Engineer: The target is a GDSL esterase/lipase At5g45960-like protein from Rhododendron vialii, possibly a single domain of it: MVRTPKEGLWVQGARKFAVNGLPPLGCIPIGITKLPPNPENTKPVKNSKCKCLEYVNDISQEFNSLLQEKLQDLESILSETKIAYIDFEESLLDAIQNPNSYGFNEVNKGCCGTGLTEIGINRTGTTPICVDASKYVFWDAAHPTEKTNEIIFTSNLPAIDDLIGN

The starting binder is a nanobody: QVQLQESGGGLVQAGGSLRLSCAASGSISSLSIMGWYRQAPGKQRELVAAISRHGVTIYANSVKGRFTISRDNAANTVYLQMNSLKPEDTAVYYCNVYGFGIFFGVSEYWGQGTQVTVSS

Modelled complex:
């Protein structure tokens, strides 16, 4: 059970942390819904079956690069501390681009509500929820489903093994 | 506290098959990955295969196509079906559970290991 640092987060691990990077923000349903597709694009647009906003993905990628550098710095400064970086960007992109490999039916919207604008609302009340969340990459407009999180952590096992191992 | 009990190891001829089982008792995080690692004499422990609650899998390249991991969530049990075994698969096989917290923290649990020996 994870309720407080003193009881849940530290039960089996001492000073070992998995820190999640940002997902590719340009692929997140709320981002696609609210942000312009590329208002500065001066070239003919022909191609993309890609549903992601590439310029927004560039922003999250830069953040993730800086985060990784900072985590390395923190690890070198904090004695007896190990930090693993969990790469949400690559793992989530794979799930979105190869949904059948994971049994996903929906990669463009969340399970909760319309799936295009709802964020952080796990309360049931009046908000509709899809029949099977395990078929969805996203739980709501911003957050992965439990299955998607499993994909991310499973693909990052080498980093986690390095964190835990020896 | 989680306790892991492996079974199914043994001696087998090259080309043969074995099925490992590992039952977990106790409370397991909802975000958990169960897996099999192996350690041959003089080598470091290496990942063989892992599986999530929803059936997401990863395999070491050396076992792809020959080994199949599966998980019974109701029984909190993970299985490793090992086919087309080679002498290089000889190792102690360890069951593992990783649990992941919401903000941070990784918990790990290991079994005591079961010997797999593949004779040529």
């Amino acid at each position: 059970m994870v309720r407080t640092p003193k009881e849940g987060l530290w039960v089996q691990g001492a000073r070992k942390f998995a820190v999640n990077g940002l997902p590719p923000l340009g692929c997140i349903p709320i981002g696609i819904t609210k942000l312009p597709p590329n208002p500065e694009n001066t070239k003919p647009v022909k191609n993309s079956k890609c549903k992601c906003l590439e310029y927004v993905n560039d922003i999250s990628q830069e953040f993730n690069s800086l985060l990784q550098e900072k985590l390395q710095d923190l690890e070198s400064i904090l004695s007896e501390t190990k930090i693993a970086y969990i790469d949400f960007e690559e793992s989530l992109l794979d799930a979105i681009q190869n949904p059948n490999s994971y049994g996903f039916n929906e990669v463009n919207k969340g399970c909760c509500g319309t799936g295009l604008t709802e964020i952080g609302i796990n309360r049931t009340g009046t908000t509709p929820i899809c029949v099977d969340a395990s078929k969805y990459v996203f739980w709501d407009a911003a957050h992965p489903t439990e299955k998607t999180n499993e994909i991310i952590f499973t693909s990052n096992l080498p980093a986690i093994d390095d964190l835990i191992g020896n | 506290q989680v306790q892991l009990q492996e079974s199914g190891g043994g001696l087998v001829q090259a080309g043969g098959s074995l099925r490992l089982s590992c039952a977990a008792s106790g409370s397991i995080s909802s975000l958990s990955i169960m897996g099999w690692y192996r350690q041959a004499p003089g080598k470091q422990r290496e990942l063989v295969a892992a599986i999530s609650r929803h059936g997401v899998t990863i395999y070491a390249n050396s076992v792809k196509g020959r080994f199949t991991i599966s998980r019974d969530n109701a029984a909190n049990t993970v299985y490793l079906q090992m086919n087309s075994l080679k002498p290089e698969d000889t190792a102690v096989y360890y069951c593992n559970v990783y649990g992941f917290g919401i903000f941070f923290g990784v918990s790990e649990y290991w079994g005591q290991g079961t010997q797999v020996t593949v004779s040529s």

How does it sit?

Analyst: It lies along a helical stretch of the target, from Glu146 to Ile164. CDR2 gathers around target Glu150, CDR1 covers Phe153, and CDR3 reaches toward Asp161 and Ile164. Numbering is sequential along each chain, not by an antibody scheme. No binder here has been made or tested; structures and outcomes alike are computed.

Engineer: The first mutant has Phe104Trp and Val106Thr. Binder Phe104 grazes target Ala18, and Val106 rests on target Ile164. Do these changes damage the interface?

Analyst: Yes, binding is predicted to suffer badly, and no reliable pose emerges. Added bulk or a hydroxyl beside isoleucine could be responsible.

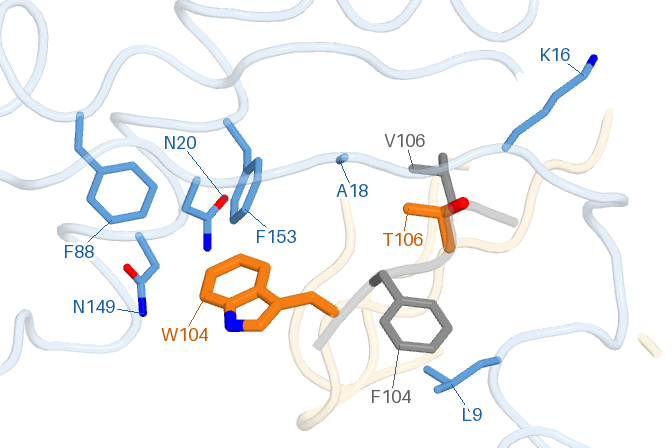
Phe104Trp and Val106Thr overlaid on the earlier pose near target Ala18, with old side chains gray, new ones orange and target residues blue. Here and below, any dashes link polar atoms that lie close in one sampled model; the text follows the consensus of the predictions, so the two can differ.

Engineer: Binder Ile33 touches target Phe153, Thr154 and Leu157, while Phe100 touches Phe153 and Ile160. What is expected of Ile33Lys with Phe100Ile?

Analyst: Much diminished binding is predicted, with no dependable placement. That patch is largely hydrophobic, so burying a charge and removing a ring could both be costly.

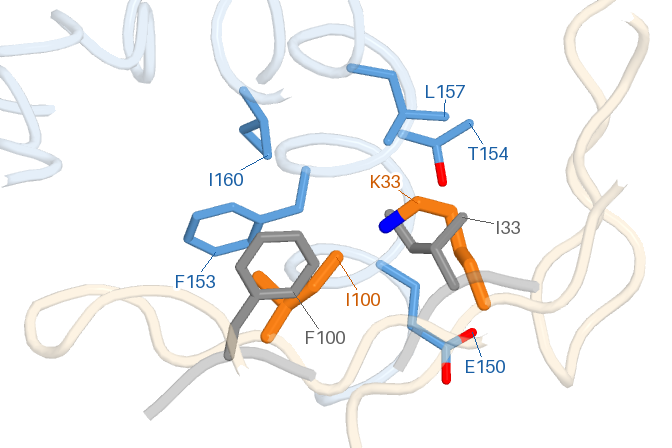
Ile33Lys and Phe100Ile with target Phe153, Thr154, Leu157 and Ile160.

Engineer: Binder Ser30 brushes target Glu146 and Glu150, and Ser52 hydrogen-bonds to Glu150. Do Ser30Glu and Ser52Phe compromise predicted binding?

Analyst: Yes, severely in the prediction, which leaves the pose uncertain. Glutamate may repel the target's acids, and phenylalanine may not fit.

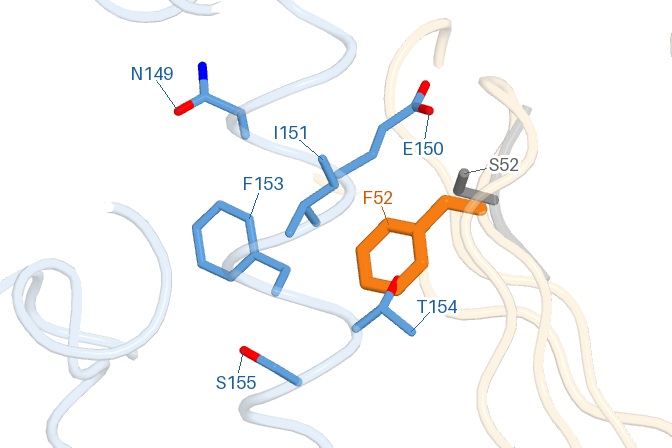
Ser52Phe overlaid on the earlier pose near target Glu150.

Engineer: Binder Leu31 contacts target Asn149, Glu150 and Phe153. His54 lies against Glu146, Lys147 and Glu150, hydrogen-bonding to the last through side chain and backbone. Is Leu31Phe with His54Glu an improvement?

Analyst: No, a large predicted regression, without a trustworthy pose. Placing an acid beside two target glutamates is a plausible cause.

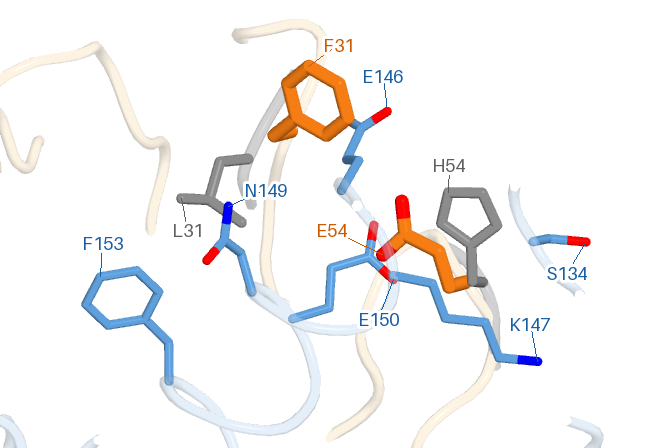
Leu31Phe and His54Glu overlaid on the earlier pose around target Glu146, Glu150 and Phe153.

Engineer: Ser52Ala removes the hydroxyl at target Glu150, and Glu108Asp shortens a side chain touching target Ile164. Is weaker binding predicted?

Analyst: No, better binding is predicted, and this becomes the working design. Both packing contacts persist. The serine's hydrogen bond goes, but binder Arg53 gains a backbone one to Glu150. Perhaps the loop settles better, though neither change can take sole credit.

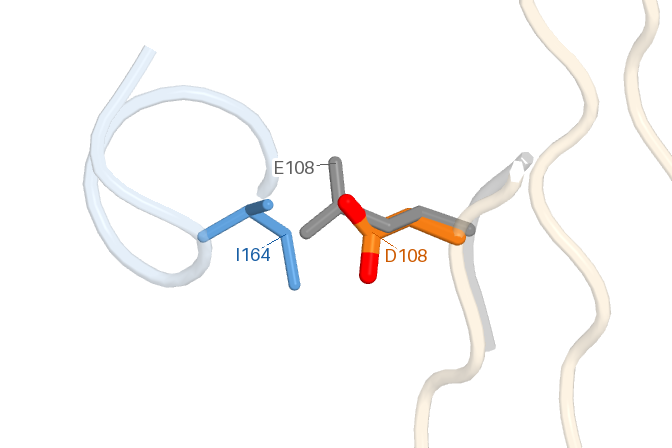
Glu108Asp beside target Ile164.

Engineer: Binder Tyr98 packs against target Leu157, Ile160 and Ile164, and now hydrogen-bonds to Asp161 and Asn166. Does Tyr98Trp, with Phe100Ile over Phe153 and Ile160, harm the interface?

Analyst: Yes, modelled binding suffers greatly, and no convincing pose remains. Tryptophan lacks the bonding hydroxyl, and Phe100Ile has now featured in two collapses.

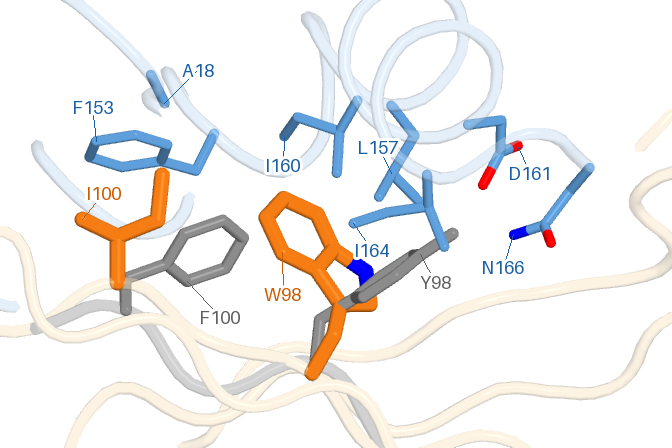
Tyr98Trp and Phe100Ile overlaid on the earlier pose near target Phe153, Leu157 and Asp161.

Engineer: What should we expect from Ile33Met, on the target's Phe153 patch, with His54Arg, beside its Glu146 and Glu150?

Analyst: Far weaker binding is predicted. Arg54 forms salt bridges with both glutamates, and binder Leu47 reaches Leu157, but Met33 keeps only Thr154. The new charge pairs may not repay the lost hydrophobic packing.

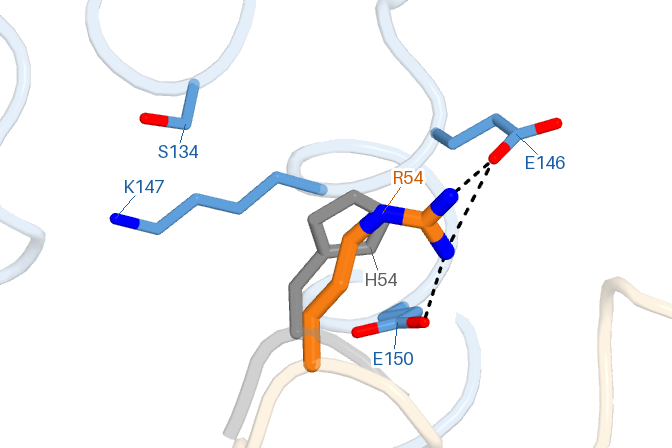
His54Arg with target Glu146, Lys147 and Glu150.

Engineer: Tyr98Lys replaces the ring bonded to target Asp161 and Asn166, and Asp108His replaces the acid on target Ile164. Do they compromise predicted binding?

Analyst: No, they are a predicted improvement and join the working design. Lys98 still lies along Leu157, Ile160 and Ile164 and forms a salt bridge with Asp161, while His108 keeps Ile164. Binder framework residues Tyr37 and Arg45 pick up target Asn166, Arg45 with a hydrogen bond to its backbone. Lysine plausibly suits this spot by offering a greasy stem and a charged tip, although two changes are in play.

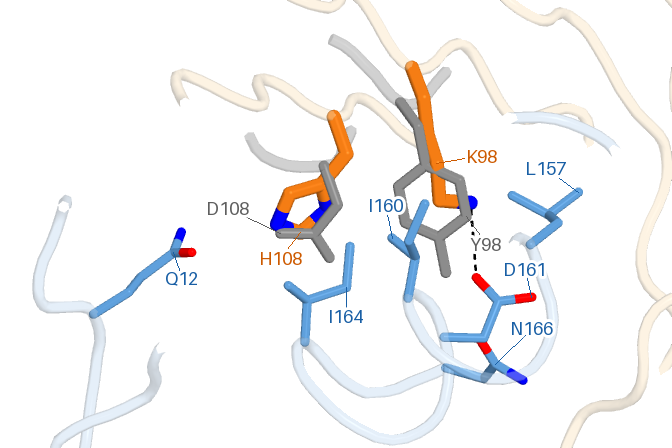
Tyr98Lys and Asp108His with target Leu157, Asp161, Ile164 and Asn166.

Engineer: Binder Val56 touches target Glu150, Ile151 and Thr154, while Gly105 has no lasting contact. Are Val56Ile and Gly105Tyr expected to improve binding?

Analyst: No, predicted binding is neither better nor worse, so the working design stands. Ile56 adds target Tyr102, and Tyr105 finds no steady partner. Binder Ile58 gains Pro158 while Lys98 loses Ile160, so the shifts may cancel.

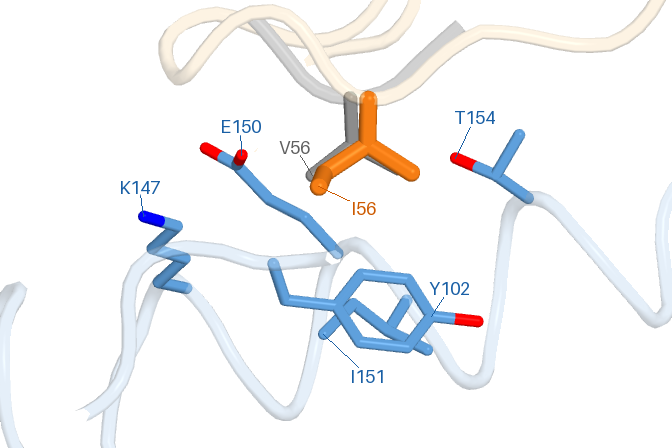
Val56Ile with target Tyr102, Glu150, Ile151 and Thr154.

Engineer: Binder Ala52 sits on target Glu150, and Ile58 on Thr154. Is Ala52Val with Ile58Val predicted to bind less well?

Analyst: Yes, weaker binding is expected. Both valines keep those partners, but binder Ile33 loses Thr154, and the Arg45 and Arg53 hydrogen bonds disappear. A branched residue at 52 may nudge the binder out of place.

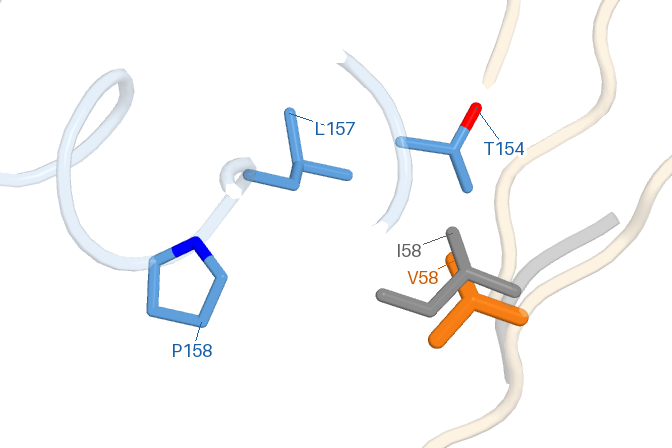
Ile58Val with target Thr154, Leu157 and Pro158.

Engineer: Leu31Ile alters the contact with target Asn149, Glu150 and Phe153, and Val56Ile that with Glu150, Ile151 and Thr154. Is the interface damaged?

Analyst: No, computed binding holds, though neither change is kept. Ile31 touches Glu146 and Phe153, Ile56 trades Glu150 for target Tyr102, and binder His54 loses Glu146. Retaining the hydrophobic partners may be enough.

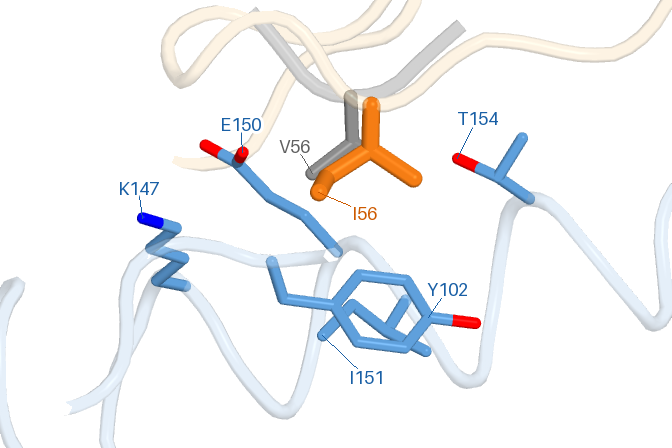
Val56Ile among target Tyr102, Ile151 and Thr154.

Engineer: Binder His54 hydrogen-bonds to target Glu150, and Lys98 pairs with Asp161. What is the expected outcome of His54Tyr and Lys98Tyr?

Analyst: Diminished binding is predicted. Tyr54 reaches target Ser134 but loses the side-chain bond to Glu150. Tyr98 exchanges the salt bridge for hydrogen bonds to Asp161 and Asn166, and binder Tyr37 and Arg45 let go of Asn166. That suggests those framework contacts go with lysine at 98, though either change could explain the decline.

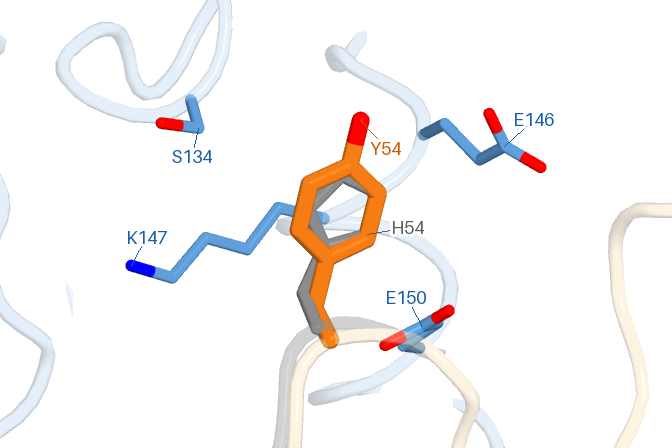
His54Tyr with target Ser134, Glu146, Lys147 and Glu150.

Engineer: Binder Ser30 now hydrogen-bonds to target Glu146, and Lys98 spans Leu157, Ile160, Asp161 and Ile164. Do Ser30Asn and Lys98Arg compromise modelled binding?

Analyst: Yes, they are predicted to. Asn30 only skims Glu146. Arg98 keeps the salt bridge but swaps Ile160 and Ile164 for Phe153, and binder Leu31 slides from its usual partners onto Glu146. Keeping the charge apparently does not guarantee the fit.

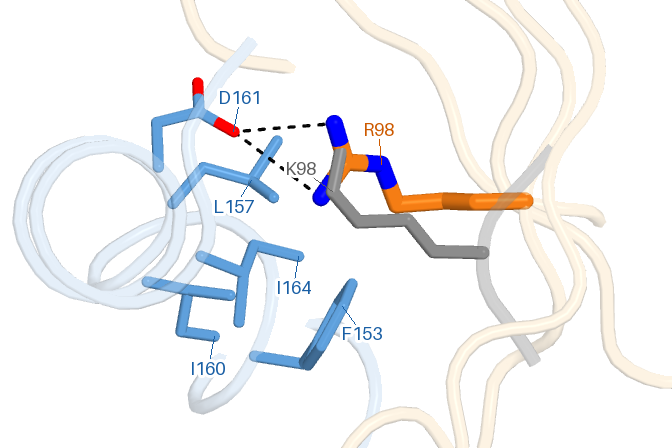
Lys98Arg with target Phe153, Leu157, Ile160, Asp161 and Ile164.

Engineer: Binder Ile33 and Phe100 share target Phe153, with Thr154, Leu157 and Ile160 around it. Is Ile33Thr with Phe100Leu an improvement?

Analyst: No, a steep predicted regression. Thr33 holds only Phe153, and Leu100 has no stable contact. Binder Leu31 loses Asn149 and Phe153, and Arg53 its hydrogen bond, although Ile58 and Lys98 gain some packing. The smaller side chains probably leave the patch underfilled.

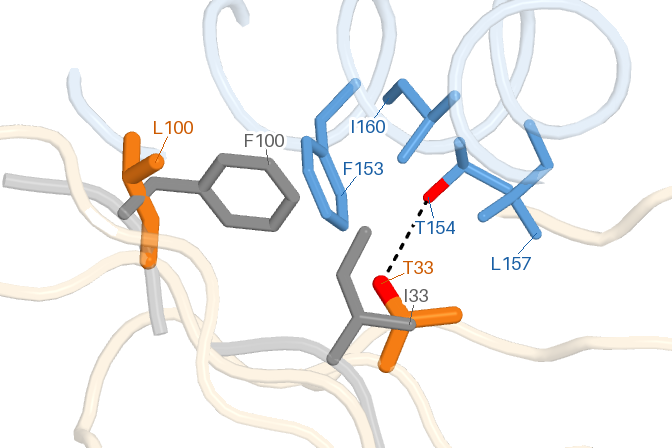
Ile33Thr and Phe100Leu with target Phe153, Thr154, Leu157 and Ile160.

Engineer: Binder Leu31 covers target Asn149, Glu150 and Phe153, and Ala52 meets Glu150. Would Leu31Asn with Ala52Lys be expected to bind less well?

Analyst: Yes, much weaker binding is predicted, with no credible pose. Despite the nearby acid, lysine may be too long for position 52, and asparagine offers Phe153 little hydrophobic surface.

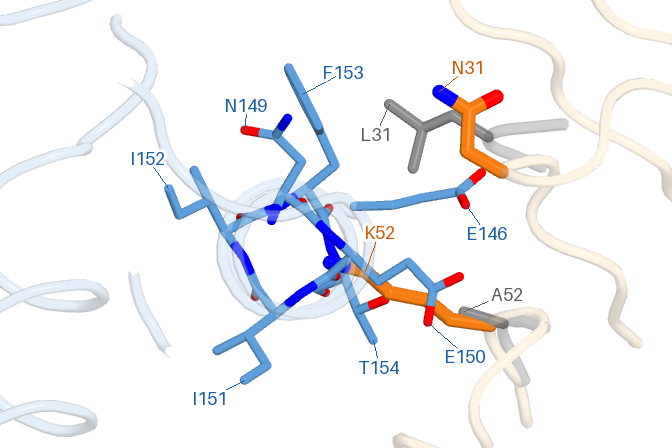
Leu31Asn and Ala52Lys overlaid on the earlier pose near target Glu150 and Phe153.

Engineer: Binder Val56 and Ile58 both touch target Thr154, and Val56 also meets Glu150 and Ile151. Do Val56Asn and Ile58Leu hurt the interface?

Analyst: No, predicted binding stays level, and the working design is unchanged. Asn56 keeps only Ile151 and binder Arg53 loses its hydrogen bond, but Leu58 adds Leu157, which may compensate.

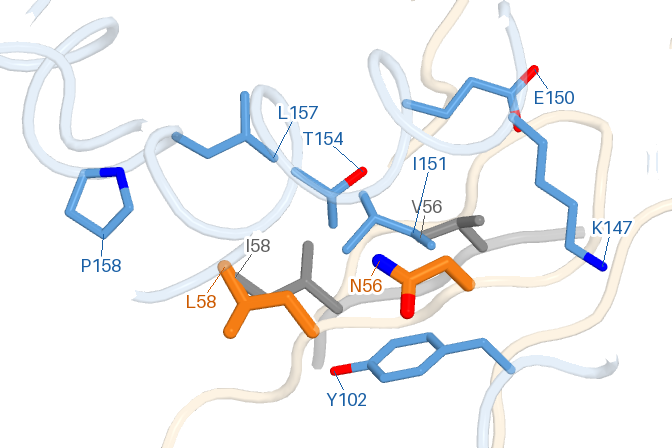
Val56Asn and Ile58Leu with target Ile151, Thr154 and Leu157.

Engineer: What is expected of Leu31Phe, over target Asn149, Glu150 and Phe153, with Val56Pro, over Glu150, Ile151 and Thr154?

Analyst: Modelled binding is about the same, so neither is adopted. Phe31 keeps leucine's partners and adds Glu146, while Pro56 gives up Thr154. Binder Ile58 gains Pro158 and Lys98 loses Ile160. Since Phe31 is tolerated here, His54Glu looks the likelier cause of their earlier joint collapse.

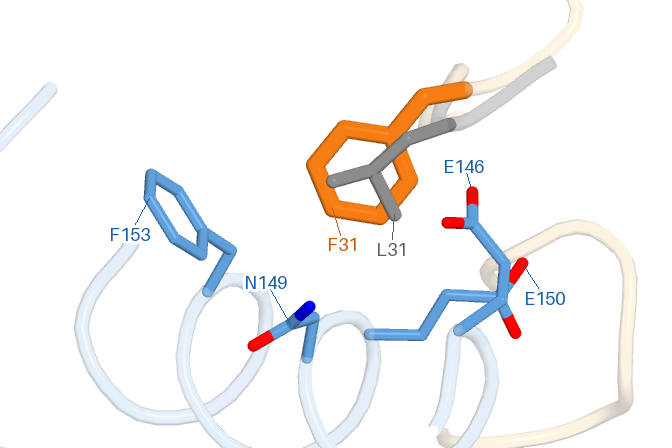
Leu31Phe with target Glu146, Asn149, Glu150 and Phe153.

Engineer: Which design comes out best overall?

Analyst: The working design, carrying Ser52Ala, Tyr98Lys and Glu108His relative to the start: QVQLQESGGGLVQAGGSLRLSCAASGSISSLSIMGWYRQAPGKQRELVAAIARHGVTIYANSVKGRFTISRDNAANTVYLQMNSLKPEDTAVYYCNVKGFGIFFGVSHYWGQGTQVTVSS

It is predicted to bind far better than the starting nanobody, with moderate confidence in the modelled interface.

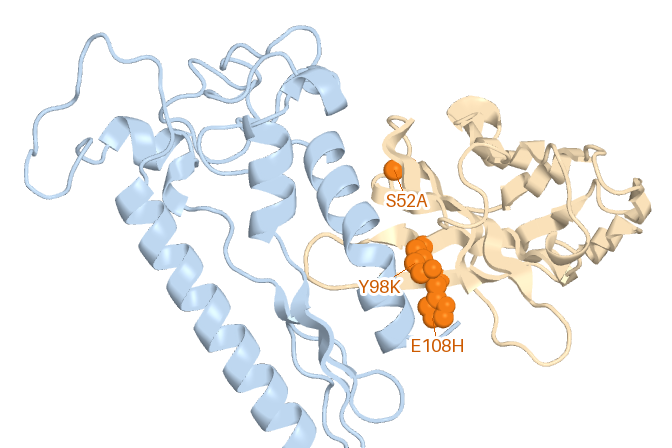
The final complex, with the target pale blue, the binder pale orange and side chains that differ from the start as orange spheres.

Engineer: What does this target want from a binder?

Analyst: Every mutant pairs two changes, so single-position preferences are inferences. The predictions favor binder Ile33 and Phe100 over the hydrophobic patch of target Phe153, Leu157 and Ile160, supported by a hydrophobic residue at 31. Around target Glu146 and Glu150, they favor serine at binder position 30, a small residue at 52 and histidine at 54. At the other end, they favor binder Lys98 pairing with target Asp161, His108 on Ile164, and framework Tyr37 and Arg45 reaching Asn166. Binder position 56 is forgiving, and 58 accepts leucine. They disfavor acids facing the target's glutamates, bulk at 52, and smaller or polar residues on the hydrophobic patch.